The target is a nuclear transport factor 2 family protein, or possibly one domain of it, from an unclassified Vibrio.

Target sequence: MEIKRVMDLYSSLSSNNLDTLSEVYHEEINFIDPLHEIHGLESLELYFSGLYENVTSCQFEFLFTQQSDRSAFLTWVMHLKHPKLNRHRTIHVNGCTHLQFEGDKVIYHRDYFDAGQMLYRQLPVLGSVLRRIDARAVK

Starting nanobody, numbered sequentially along the chain: DVQLVESGGGVVQPGGSLRLSCVASGYTFSDLAFGWYRQAPGKEREKVAHIINSANTRYADSAKGRFTISRDESKNTVYLQMNSLRPEDTAAYYCRALYWDDNREYWGQGTLVTVSS

The two are predicted to dock like this:
Amino acid sequence: MEIKRVMDLYSSLSSNNLDTLSEVYHEEINFIDPLHEIHGLESLELYFSGLYENVTSCQFEFLFTQQSDRSAFLTWVMHLKHPKLNRHRTIHVNGCTHLQFEGDKVIYHRDYFDAGQMLYRQLPVLGSVLRRIDARAVK
Amino acid sequence: DVQLVESGGGVVQPGGSLRLSCVASGYTFSDLAFGWYRQAPGKEREKVAHIINSANTRYADSAKGRFTISRDESKNTVYLQMNSLRPEDTAAYYCRALYWDDNREYWGQGTLVTVSS
């Protein structure tokens, strides 16, 4: 079942087993998140290598899933812990994912989540800038 | 810009071995994925192997079991160890670097491998 394979992949993914992406994703995958659009499986492997390089933990809590014909939709909470982000405290990111399949592989993957919640506030330099801006503004 | 310089090509008898090298510069080596490609006369260029990091490699069917791609972070160098060479492995071999963010591929000038008796 295609959607279960995707969820199982993200339960075990690390910088050391990126070759397992090829078991789930099509060679011509179009992978989109709020900040980047990645074309092709090799580029996706490299992108994930960077994302997972120093991650202490990254666990997905899948809330709602629905699969029809050649597409799927998932909602989730990502529980992320990274030594350089949020003073190593857990970051909770709510998101959803739209998938399309060709055969038994994902050929389209799009994540929707708040980039500020995940990235802008957590980046060493940019996060510092945003915190200063936030401090000057009424939230 | 990434710059790639290949070396190690040459003429070898069937059954022989060669080790290709690709020295990369102009970008942080650890942020790049690398591949080896080859093009025989009159044929389209084809992937031989690629490497993301030491734990993440992939090979074309024609290369499996005979070729090994590796990378040495301390030398900014990617290798292709080619064993049990056959006449059909004769081609120009190209190193390719990839960075996901700029969607551009960077290519070396190639090194010629000739396998003949």

All structures and outcomes here are computed predictions, and none has been confirmed by experiment.

## Variant 1: position 98

Q: The binder's Leu98, in CDR3, rests against the target's Glu42. What does Leu98Lys do?

A: It is predicted to bind far worse than the starting design, which remains the reference (the best design so far). No reliable binding pose emerges. Lysine beside glutamate looks attractive, but the binder's Lys47 and Arg96 already pair with Glu42, so nonpolar packing may be more useful here.

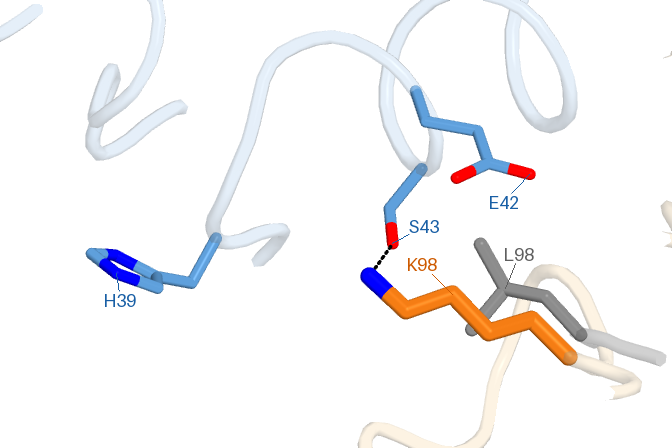
Leu98Lys near the target's His39, Glu42 and Ser43, with the old side chain gray, the new one orange and target residues blue. These views use one predicted model apiece and draw its polar contacts as dashes; only those that persist from model to model count as bonds in the text.

## Variant 2: position 32

Q: Leu32 in the binder's CDR1 only grazes the target's Leu46. How does Leu32Phe fare?

A: It comes out behind in the prediction. The aromatic ring makes the same marginal contact, so the interface contacts do not explain the loss.

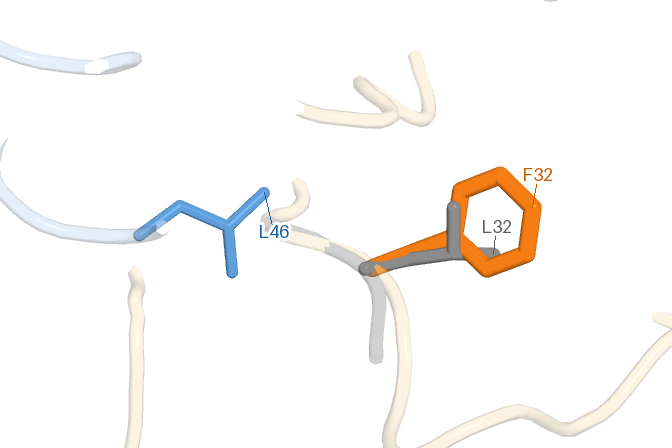
Leu32Phe with the target's Leu46.

## Variant 3: position 52

Q: The binder's Ile52, in CDR2, lies against the target's helical Glu45 and Leu46. What follows from Ile52Val?

A: The modelled interface improves, and this variant becomes the reference. Valine keeps both contacts with one carbon fewer. The smaller branched side chain may fit more easily against the helix, though the contacts alone give no reason.

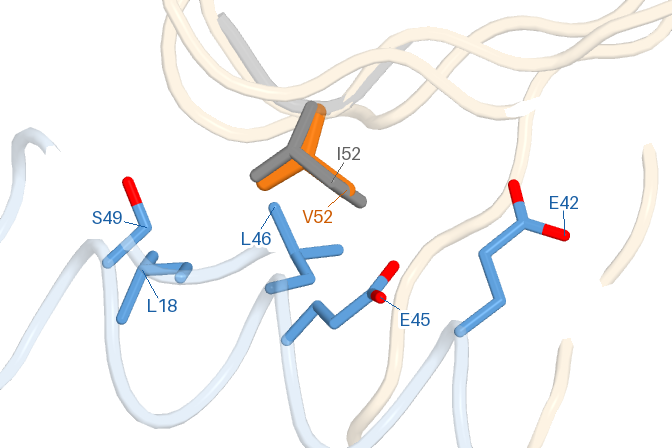
Ile52Val with the target's Leu18, Glu42, Glu45, Leu46 and Ser49.

## Variant 4: position 56

Q: In the reference, the binder's CDR2 residue Asn56 sits against the target's Leu18. What is the effect of Asn56Phe?

A: The swap is expected to reduce affinity sharply, and the binder cannot be placed with confidence. In the starting model, Asn56 also hydrogen-bonds to the target backbone at Ser15, Leu18 and Asp19. A phenyl ring cannot do that and is probably too bulky.

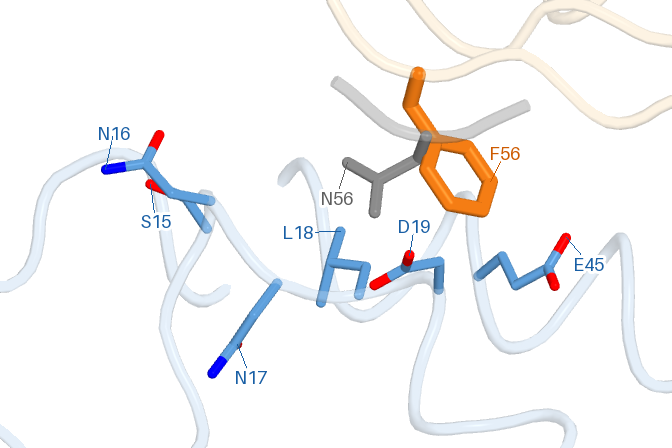
Asn56Phe beside the target's Ser15, Asn16, Asn17, Leu18, Asp19 and Glu45.

## Variant 5: position 99

Q: Tyr99 in the binder's CDR3 brushes the target's Leu46. How does Tyr99Lys compare?

A: It is a poorer predicted binder. Lysine still brushes Leu46, but the binder's Trp100 and Asn103 both lose contact with the target's Ser43. The tyrosine may help hold CDR3 in shape.

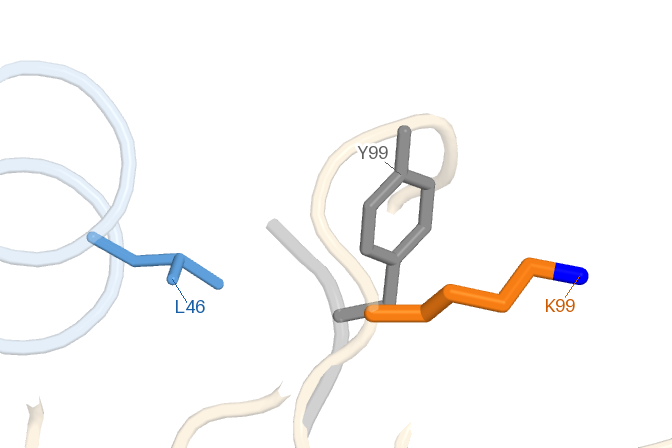
Tyr99Lys with the target's Leu46.

## Variant 6: positions 53 and 96

Q: The binder's Asn53 (CDR2) hydrogen-bonds to the target's Ser49 and Ser15 backbone, while its Arg96 (CDR3) forms a salt bridge with the target's Glu42. What happens with Asn53Ser + Arg96Tyr?

A: The modelled interface deteriorates severely, leaving no dependable pose. Serine may be too short to reach both partners, and tyrosine has no positive charge for Glu42. Either swap could be responsible.

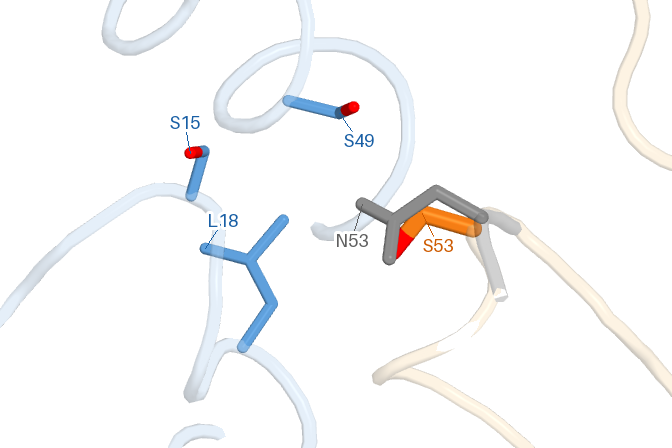
Asn53Ser, laid onto the reference's pose, with the target's Ser15, Leu18 and Ser49.

## Variant 7: positions 34 and 98

Q: The binder's Phe34 (CDR1) just reaches the target's Glu42, and its Leu98 rests on that same residue. What does Phe34Ala + Leu98Thr do?

A: This pair falls far behind in the prediction, and its placement is uncertain. Both swaps shrink hydrophobic side chains, which could weaken packing around Glu42 or within the nanobody. Their effects cannot be separated.

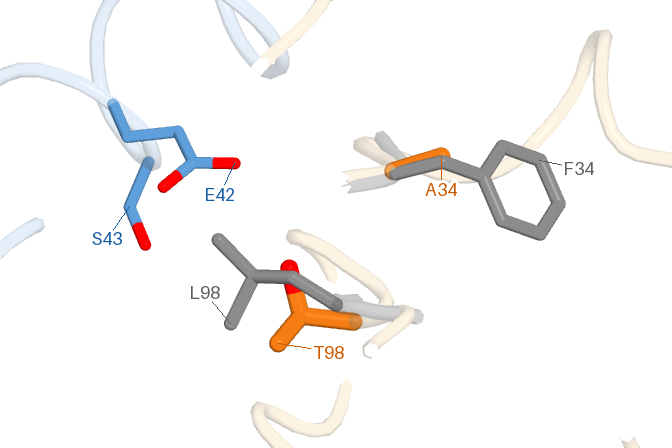
Phe34Ala + Leu98Thr, laid onto the reference's pose, with the target's Glu42 and Ser43.

## Variant 8: positions 30 and 57

Q: Neither Ser30 (CDR1) nor Thr57 (CDR2) of the binder makes a consistent target contact. What comes of Ser30Arg + Thr57Ala?

A: The variant is predicted to bind better, and both swaps join Ile52Val in the new reference. Arg30 forms a salt bridge with the target's Glu53, Ala57 grazes the target's Asp19, and the binder's Arg58 gains contact with the target's Ser22. The added charge pair suits this acidic surface, but neither swap is tested alone, so neither can take the credit.

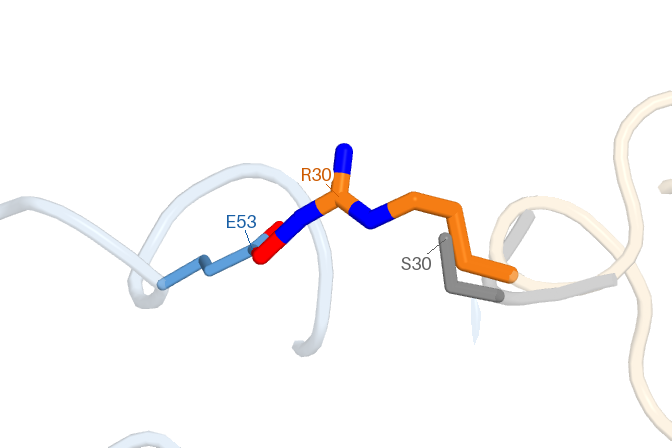
Ser30Arg with the target's Glu53.

## Variant 9: position 99

Q: The binder's Tyr99 still makes only glancing contact with the target's Leu46. How does Tyr99Arg fare?

A: It is a much poorer predicted binder. The glancing contact remains, but the binder's Trp100 leaves the target's Ser43, and its Asn103 loses a hydrogen bond to the target's His39 backbone. As with lysine, a flexible, positive side chain in place of the ring seems to unsettle its CDR3 neighbors.

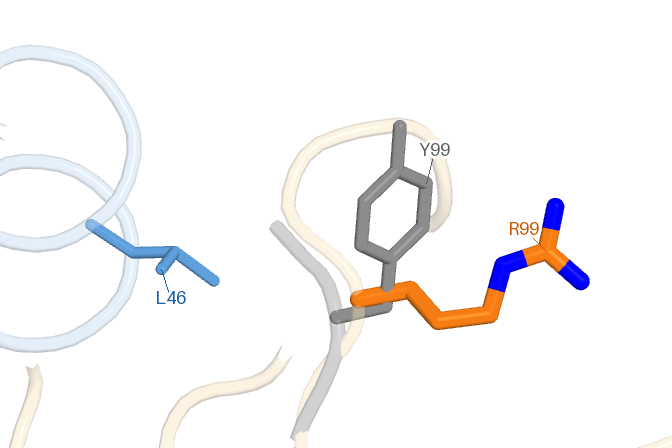
Tyr99Arg with the target's Leu46.

## Variant 10: positions 33 and 52

Q: The binder's Ala33 (CDR1) nestles against the target's Glu42 and Leu46, and its Val52 meets the target's Glu45 and Leu46. What is the effect of Ala33Leu + Val52Ile?

A: The modelled interface deteriorates badly, and no convincing pose is found. Both swaps add bulk against the same helix, so crowding is plausible. Isoleucine already trailed valine in variant 3, so leucine need not account for the whole loss.

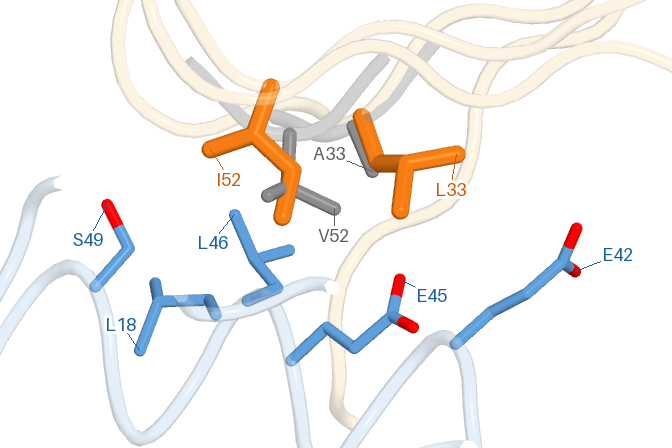
Ala33Leu + Val52Ile with the target's Leu18, Glu42, Glu45, Leu46 and Ser49.

## Variant 11: position 100

Q: Trp100 in the binder's CDR3 spans the target's His36, Ile38, Ser43, Leu46 and Tyr47. What does Trp100Leu do?

A: It is expected to reduce affinity. Leucine keeps the other contacts but misses His36. The binder's Asn103 also loses its hold on the target's His39, and its Arg58 parts from the target's Ser22. The broad indole ring probably fills this largely hydrophobic patch more completely.

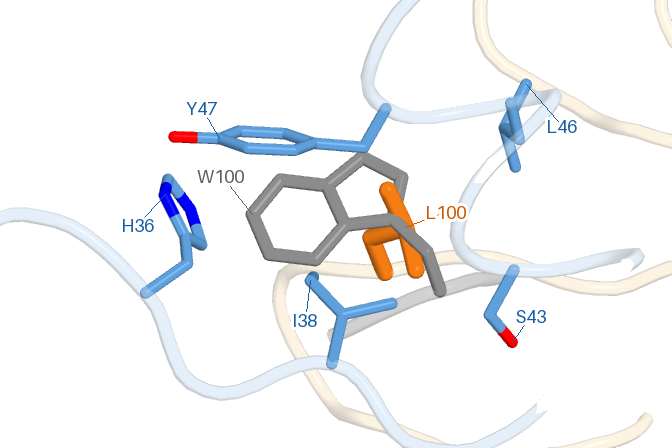
Trp100Leu with the target's His36, Ile38, Ser43, Leu46 and Tyr47.

## Variant 12: positions 31 and 96

Q: The binder's Asp31 (CDR1) skims the target's Leu46, and its Arg96 pairs with the target's Glu42. How does Asp31Tyr + Arg96Tyr compare?

A: It is predicted to bind far worse, with no trustworthy pose. Arg96Tyr is shared with variant 6, which casts suspicion on the loss of the salt bridge, although a second swap is present both times.

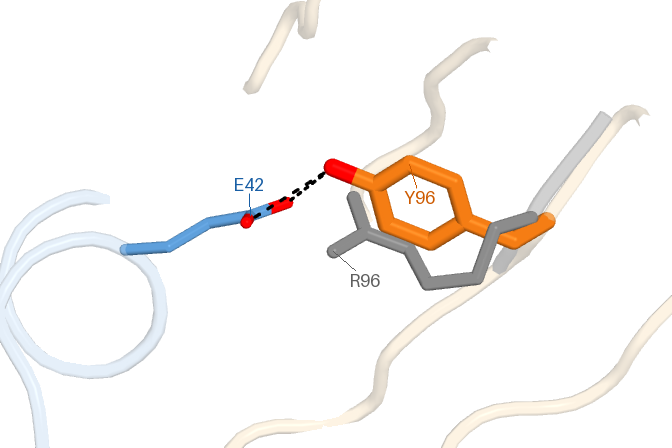
Arg96Tyr with the target's Glu42.

## Variant 13: positions 33 and 58

Q: The binder's Ala33 lies against the target's Glu42 and Leu46. Its Arg58 (CDR2) forms salt bridges with the target's Glu27 and Glu45 and touches Ser22 and Leu41. What follows from Ala33Tyr + Arg58Leu?

A: The variant lands far behind in the prediction and has no well-defined pose. Tyrosine may crowd the helix, and leucine cannot pair with glutamates. Either could explain the loss.

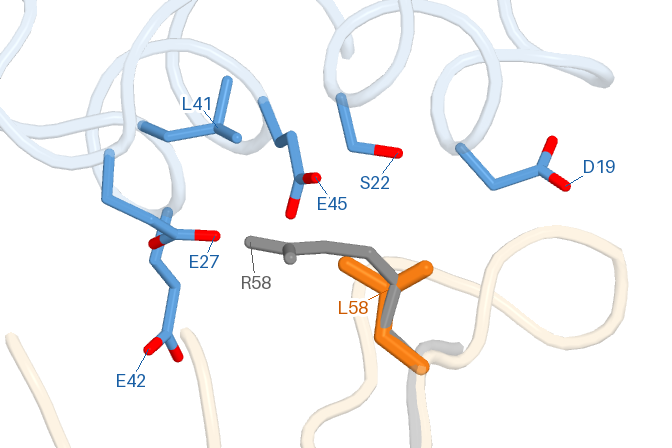
Arg58Leu, laid onto the reference's pose, with the target's Asp19, Ser22, Glu27, Leu41, Glu42 and Glu45.

## Variant 14: positions 33 and 34

Q: In the binder's CDR1, Ala33 contacts the target's Glu42 and Leu46, while Phe34 grazes Glu42. What happens with Ala33Leu + Phe34Lys?

A: This is a far poorer predicted binder. Leu33 keeps Glu42 but loses Leu46, and Lys34 has no lasting target contact. The binder's Leu98 also loses Glu42, and its Arg58 loses the target's Ser22 and Leu41. Extra bulk at 33 may shift the binder, or a charge at 34 may disturb its core.

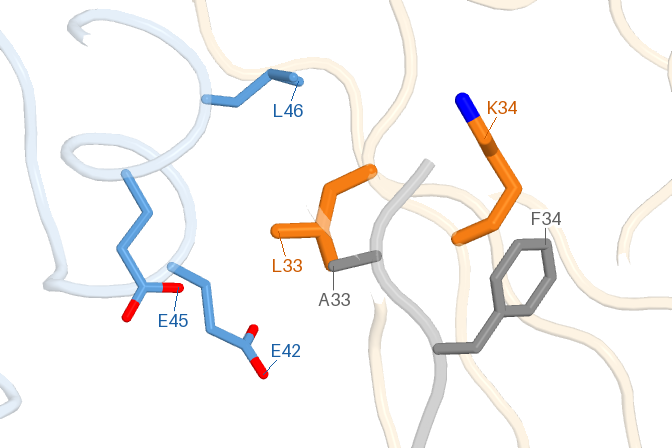
Ala33Leu + Phe34Lys with the target's Glu42, Glu45 and Leu46.

## Variant 15: position 103

Q: Asn103 in the binder's CDR3 leans on the target's His39 and hydrogen-bonds to its backbone and to the target's Ser43. What does Asn103Gln do?

A: It is predicted to bind worse. Glutamine still touches His39 but loses both hydrogen bonds, probably because the extra methylene carries the amide out of position.

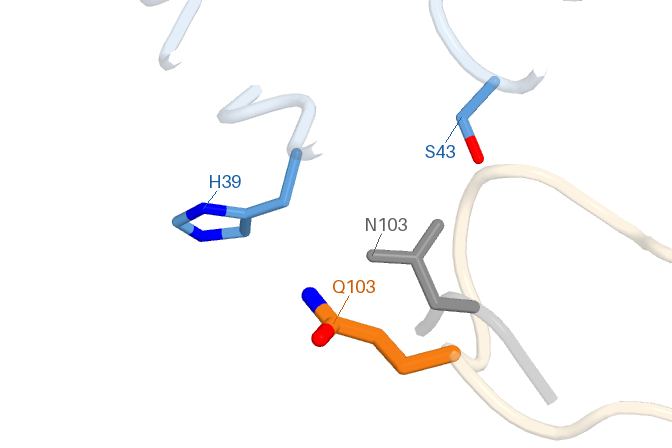
Asn103Gln with the target's His39 and Ser43.

## What the target wants

The best design overall is variant 8, carrying Ser30Arg + Ile52Val + Thr57Ala. It is predicted to bind far better than the starting design, with moderate confidence in the modelled interface.

Final sequence: DVQLVESGGGVVQPGGSLRLSCVASGYTFRDLAFGWYRQAPGKEREKVAHIVNSANARYADSAKGRFTISRDESKNTVYLQMNSLRPEDTAAYYCRALYWDDNREYWGQGTLVTVSS

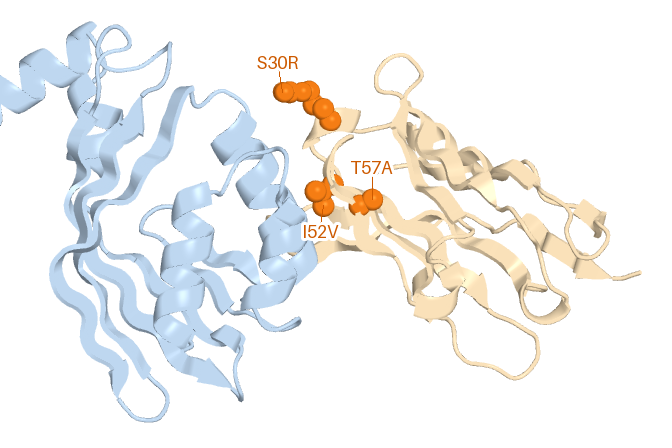
The final complex, with the target pale blue, the binder pale orange and side chains that differ from the start as orange spheres.

The predictions favor positive side chains placed to reach the target's glutamates: the binder's Arg30 for Glu53, Arg58 for Glu27 and Glu45, and Lys47 and Arg96 for Glu42. They also favor a large aromatic at binder position 100, over the target's patch around Ile38, Leu46 and Tyr47.

Against the target's helix from Glu42 to Leu46, the models prefer compact Ala33 and Val52 on the binder, with nonpolar Leu98 alongside. Short amides at binder positions 53, 56 and 103 supply hydrogen bonds, many to the target's backbone. The evidence for positions 30, 33, 53, 58 and 96 comes only from paired swaps, and Lys47 is never varied.

The predictions argue against positive charge at binder positions 98 and 99, phenylalanine at 32 or 56, leucine at 100 and a longer amide at 103. More tentatively, they discourage adding bulk at 33 or replacing Phe34.